# Substitutions in a minibinder against an Apiospora Ecp2-like domain

The site on this Ecp2 effector protein-like domain-containing protein from Apiospora is largely polar and built mostly from strands and loops. Acidic and basic side chains share it with a few aromatic and aliphatic ones, so a binder must make up for the water it displaces while accommodating charges of both signs.

Target sequence: MRLATSAIYLLGLAAAKAQKRQANNKNVSVEYGSFRNAADICDDTSWNDETIPDKSPTISDCERLRLDMENDRRTRNMMFRVKKGGFDQSNLSVVAVTSYGTCTFAFSPNPGSHINWDFSKFSVGAGDIAGILNTTIHEHDHNGRTGTSGVMRCHDKSKGHGDSDIFWKVYNPETEVHGH

Starting minibinder, 64 residues: NLRRDFERFRVTFELDGRPVRVLAAFPPGRPTATTTLRFRGRRYRADITKIGDRDFDVVVRELA

Predicted structure:
Amino acid sequence: MRLATSAIYLLGLAAAKAQKRQANNKNVSVEYGSFRNAADICDDTSWNDETIPDKSPTISDCERLRLDMENDRRTRNMMFRVKKGGFDQSNLSVVAVTSYGTCTFAFSPNPGSHINWDFSKFSVGAGDIAGILNTTIHEHDHNGRTGTSGVMRCHDKSKGHGDSDIFWKVYNPETEVHGH
Amino acid sequence: NLRRDFERFRVTFELDGRPVRVLAAFPPGRPTATTTLRFRGRRYRADITKIGDRDFDVVVRELA
């Protein structure tokens, strides 16, 4: 029943709850200002166009999510972290970290890497997510729907040594299968 | 009618003298995938075609 309201706002005083969705998975933590530029820790990325008519996120929901992430980047220096053991390597599943309406950003370690997911922590910043959504919205719009995936290089400074690739998806988990 | 899972392959090609690795996603039954990239601050489009079990033809161009 989550979205019965796009009541948007109408101003509703209606108690409209146009609230940004935060991660509520117990394996995902939301951190603010963990270090300088914690909202912008990734650089190179690819985009695969995986839009599915009638199932993929709407452009408007992804735009709202993008604006929320941009605001969190600027005002809270926000990042998302998935703790050790938070990924399911046997099913190559992604973990959802933030969403609005039909639009969810989720990620996993890059399945093409030769690492054991059980011993790894991975992070992504709100600014990194906003950047992915910006290209998704503007370059992968199919009649008001969009869905993308890719591999992004991130520099999680808490690991103490090297970059890690993540596989990410922008998709609608209520209508699409989970995972890779 | 439901879309089935994309088939994904690791594809490596050279860009500016450096190897680039992408996880190309092919729609079921289709031999061609398109990937866009941000690489070292520049944007590219790669059109990737399967031409064998482990063989891919990659055409890359820079985007504005």

All structures and effects on binding come from computational prediction, and none is measured. Each round compares a variant with the incumbent, the best design up to that point.

## Round 1: R8A

R8A is predicted to be a large loss for binding. Arg8, on the binder's first strand, forms a salt bridge with target Glu50, hydrogen-bonds to Ser149 and lies against Phe167 and His180. The alanine variant has no reliable modelled pose. A methyl group presumably cannot replace those contacts, although it removes a positive charge from beside target Lys169.

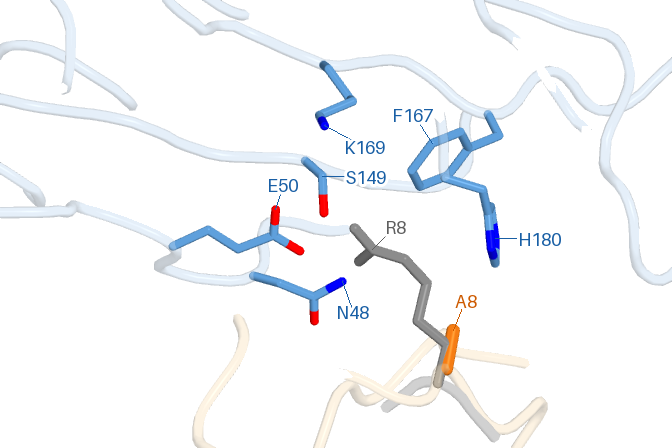
R8A laid onto the incumbent's pose, with the old side chain gray, the new one orange and target residues, including Glu50, Ser149 and Phe167, blue. Only one of the repeated predictions is pictured each time, with dashes for its possible hydrogen bonds; some don't hold up in repeat predictions, and the text doesn't count them.

## Round 2: L2Q+F6S+V22I

In predicted binding, the L2Q+F6S+V22I variant is severely impaired. In the incumbent, binder Phe6 rests against target Glu50, while binder Leu2 and Val22 only graze target Lys55 and Ser46, respectively. The variant cannot be placed with confidence. Loss of the Phe6 ring is a plausible cause, but this round does not separate the three substitutions.

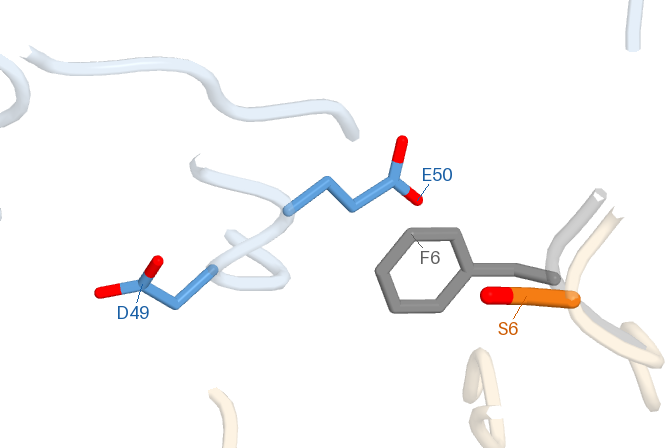
F6S laid onto the incumbent's pose, beside target Asp49 and Glu50.

## Round 3: F6H

With F6H, the incumbent is expected to be roughly matched as a binder, and it stays in place. Histidine lies against target Glu50 as phenylalanine does, which suggests that a smaller, more polar ring can supply this first-strand contact.

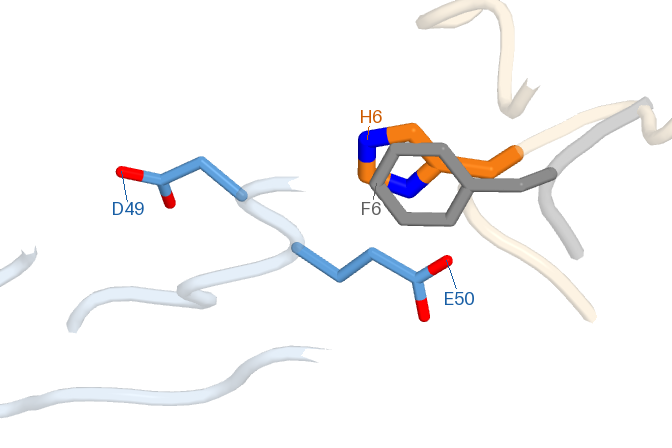
F6H with target Asp49 and Glu50.

## Round 4: R8F

The R8F variant is computed to be a far worse binder than the incumbent, and no convincing complex emerges. Phenylalanine offers bulk that might cover target Phe167, but it cannot reproduce arginine's polar bonds to Glu50 and Ser149. Size alone therefore appears insufficient at binder position 8.

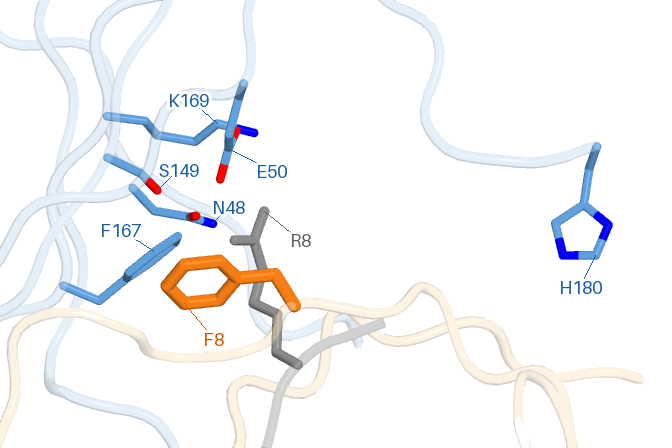
R8F among target Glu50, Ser149, Phe167 and Lys169.

## Round 5: R3L+R8N

Against the target, R3L+R8N makes for a worse predicted binder. The binder's loop residue Arg3 only brushes target Ile52 in the incumbent, whereas Arg8 is extensively engaged. The variant's placement is uncertain. Asparagine can donate hydrogen bonds but may be too short to reach target Glu50, and an effect of R3L cannot be excluded.

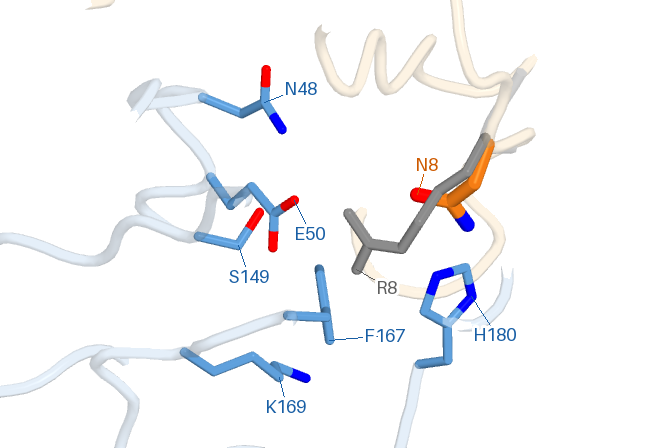
R8N superimposed on the incumbent's pose, with target Asn48, Glu50 and Ser149.

## Round 6: R3L+R8D

The prediction for R3L+R8D is a major setback, again without a dependable pose. This variant differs from the previous one only at binder position 8. Aspartate is about as short as asparagine and would also put a negative charge where arginine pairs with target Glu50, so repulsion may account for the larger loss.

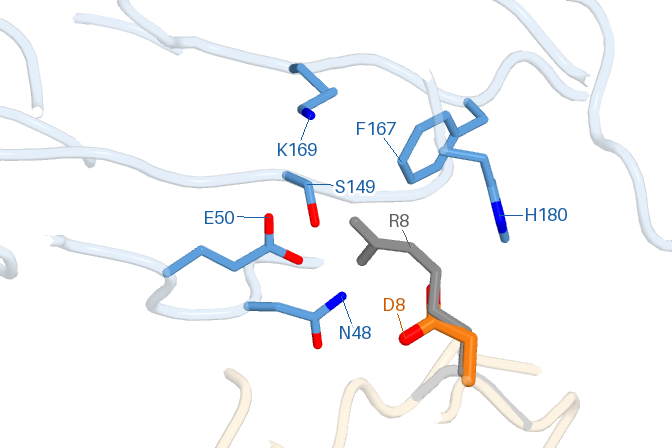
R8D laid onto the incumbent's pose, with target Glu50, Phe167 and Lys169.

## Round 7: L37Y

L37Y is modelled as a heavy loss for binding. Leu37, on the binder's third strand, sits against target Ser46, and its neighbours Thr36 and Arg38 pair backbone to backbone with target Trp47 and Thr45. The tyrosine variant has no well-defined position on the target. Its longer, rigid side chain may crowd the paired strands apart.

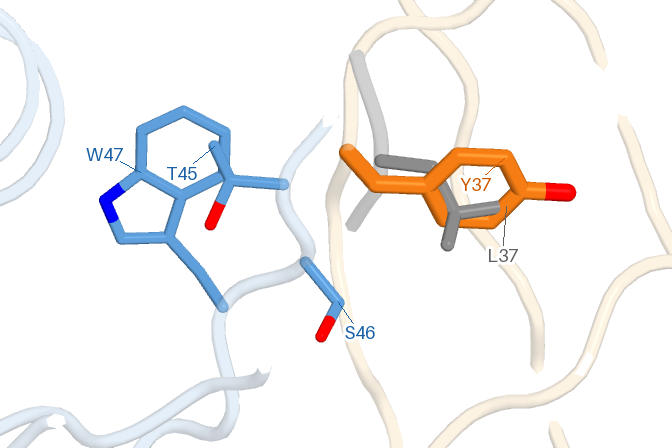
L37Y superimposed on the incumbent's pose, alongside target Thr45, Ser46 and Trp47.

## Round 8: R8Y+T35S+L37F

In computed binding, the R8Y+T35S+L37F variant is greatly impaired. All three binder positions touch the target in the incumbent: Arg8 pairs with Glu50, Thr35 hydrogen-bonds to Asn48, and Leu37 meets Ser46. No trustworthy pose shows what replaces these contacts. A ring at position 37 is suspect, given L37Y, but the loss cannot be assigned to one substitution.

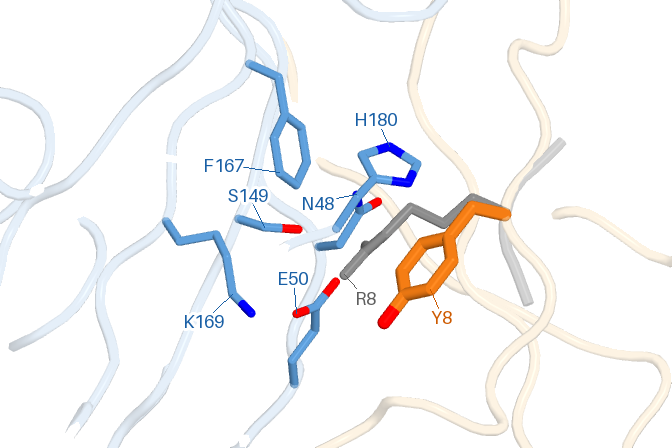
R8Y laid onto the incumbent's pose, near target Glu50, Phe167 and Lys169.

## Round 9: V22I

With V22I, the incumbent is expected to be outperformed as a binder. On the binder's second strand, valine and isoleucine alike make only marginal contact with target Ser46, and binder Leu23 loses its contact with target His180. These contacts do not explain the gain. The result does suggest that the loss in round 2 involves L2Q, F6S or both. The V22I variant becomes the incumbent.

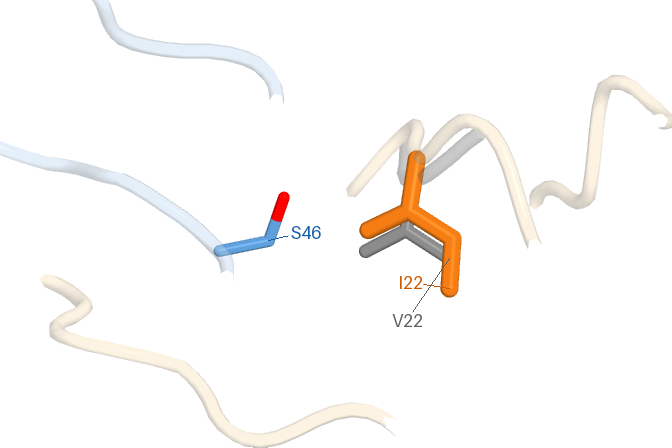
V22I beside target Ser46.

## Round 10: F6Y+R10V+T35A

The F6Y+R10V+T35A variant is predicted to bind far worse than the incumbent. Before substitution, binder Phe6 lies against target Glu50 and binder Arg10 against Gly112, while binder Thr35 touches Ser46 and hydrogen-bonds to Asn48. Afterwards, no clear binding mode is found. Alanine lacks threonine's hydroxyl and valine lacks arginine's reach, so either could contribute, as could the hydroxyl added at position 6.

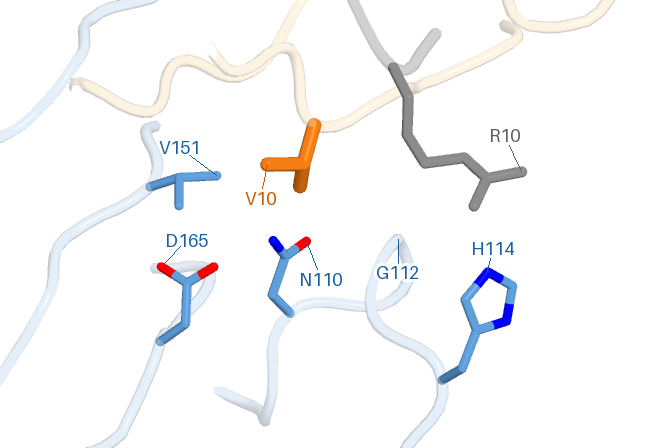
R10V with target Asn110, Gly112 and His114.

## Round 11: R3Y+A25K+R38K

Against the target, R3Y+A25K+R38K makes for a much worse modelled binder, with an unresolved pose. In the incumbent, Arg3 rests on target His178 and Ala25 fits against target Asn48 and Glu50. Binder Arg38 hydrogen-bonds to the backbones of target Asp43 and Thr45 and lies along Trp47. Lysine may be too large for the second-strand space that Ala25 occupies, although the other substitutions could also be responsible.

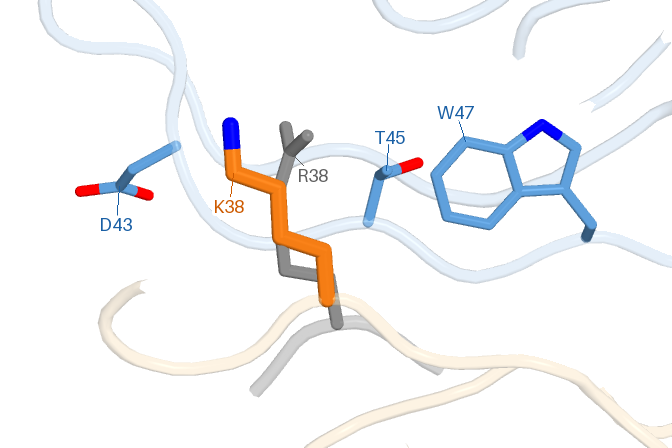
R38K with target Asp43, Thr45 and Trp47.

## Round 12: T35N+T36Y

The computed result for T35N+T36Y is a large setback. Binder Thr35 contacts target Ser46 and Asn48, and binder Thr36 pairs with the backbone of Trp47, but the variant cannot be reliably positioned. Threonine is beta-branched and favors an extended backbone, so replacing two in a row may destabilize the strand that meets the target.

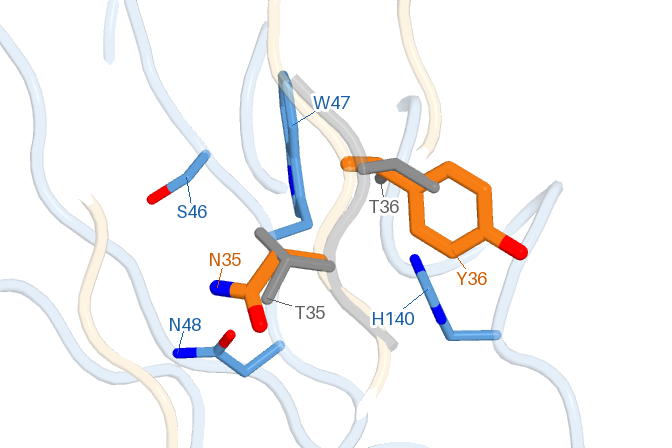
T35N+T36Y laid onto the incumbent's pose, with target Ser46, Trp47, Asn48 and His140.

## Round 13: D5E+R8Y

D5E+R8Y is predicted to be a gain for binding. Binder Tyr8 gives up arginine's salt bridge and its bond to target Ser149, but hydrogen-bonds to both Glu50 and Lys169 and stays against Phe167. In the binder's loop, Asp5 skims target Val177 and His180, whereas Glu5 has no persistent partner.

Tyrosine plausibly fits because it combines reach with a polar tip, which phenylalanine lacks, and brings no positive charge near Lys169. Its contribution is not isolated from D5E, but it is evidently tolerated here, unlike the combination in round 8. Both substitutions enter the incumbent.

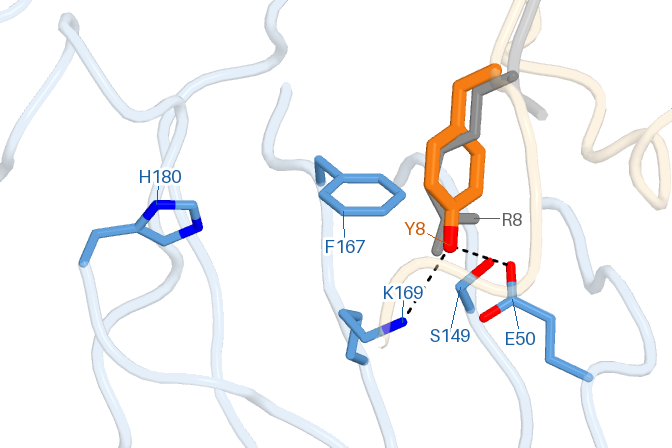
R8Y with target Glu50, Ser149, Phe167 and Lys169.

## Round 14: P28R+R38L+F39Y

In modelled binding, the P28R+R38L+F39Y variant is improved. Binder Leu38 keeps arginine's backbone pairing with target Thr45 and its packing against Trp47. Either ring at binder position 39 only grazes target Asp44, and loop position 28 makes no lasting contact before or after.

Elsewhere, binder Phe6 gains contact with target Ile52 and the Ala25 backbone gains a hydrogen bond to target Asn48, while binder Leu37 loses contact with Ser46. A small shift in seating may be involved, since the substituted residues' own contacts do not explain the result. All three substitutions are carried forward.

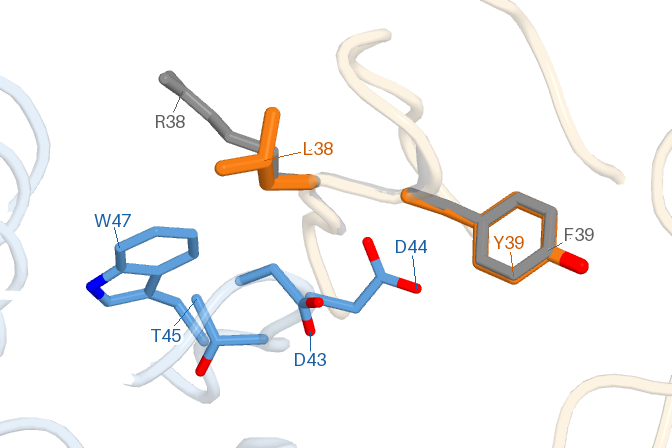
R38L+F39Y with target Asp43, Asp44, Thr45 and Trp47.

## Round 15: R4D+Y8R+L38R

With R4D+Y8R+L38R, the incumbent is expected to be surpassed as a binder. In the binder's loop, Arg4 contacts target His180, whereas Asp4 forms a salt bridge with Lys169, lies along Val177, His178 and Gly179, and hydrogen-bonds to the Gly179 backbone. The restored Arg8 again pairs with target Glu50, and the restored Arg38 reaches the backbone of target Asp43.

Binder Glu5 also gains a salt bridge with target Lys55, Arg10 a hydrogen bond to target His114, and Leu37 its former contact with target Ser46, while the Ala25 backbone bond is lost. Asp4 may offset the repulsion between Arg8 and target Lys169, though no variant tests it alone. All three substitutions are kept.

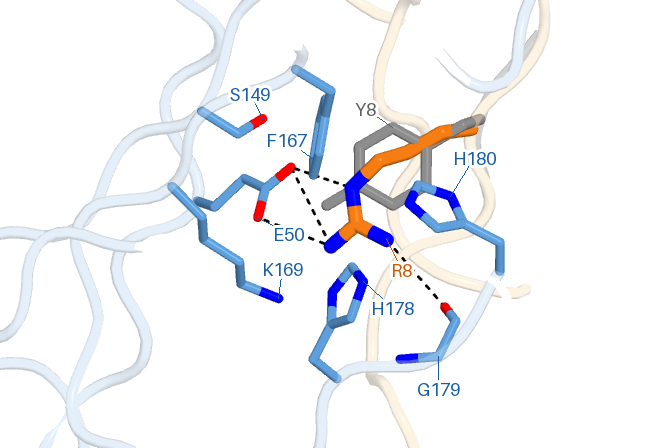
Y8R with target Glu50, Phe167, Lys169 and His178 to His180.

## The resulting design

The round 15 variant is the best overall and is predicted to bind far better than the starting design. Because positions 8 and 38 return to arginine, the net change is R4D+D5E+V22I+P28R+F39Y.

Final sequence: NLRDEFERFRVTFELDGRPVRILAAFPRGRPTATTTLRYRGRRYRADITKIGDRDFDVVVRELA

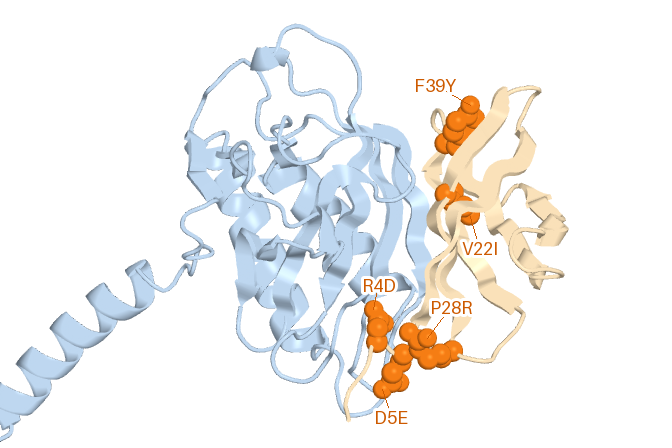
The whole final complex, with the target pale blue, the binder pale orange and side chains that differ from the start as orange spheres.

## What the target wants from a binder

The predictions favor a binder strand that pairs with the target's backbone, here through positions 36 and 38 to target Trp47 and Thr45. The preferred designs keep Thr35, Thr36 and Leu37, with arginine or leucine at 38 lying against Trp47. Binder Leu23 adds hydrophobic packing with target Pro111, Val151 and Phe167, and binder Arg43 pairs with target Glu139, although neither is varied. Isoleucine is favored over valine at position 22 for reasons the contacts leave open.

At binder position 8, the predictions favor a long side chain that can both donate a hydrogen bond to target Glu50 and cover Phe167, meaning arginine or, in a suitable background, tyrosine. Position 6 accepts phenylalanine or histidine. Acidic residues at 4 and 5 complement target Lys169 and Lys55, with support only from combined substitutions.

The clearest choices to avoid are alanine or phenylalanine at 8 and tyrosine at 37, each predicted to weaken binding greatly on its own. Short polar residues at 8, serine at 6, valine at 10, lysine at 25 and replacements for Thr35 or Thr36 also warrant caution, though they appear only in combinations and their individual costs are unknown.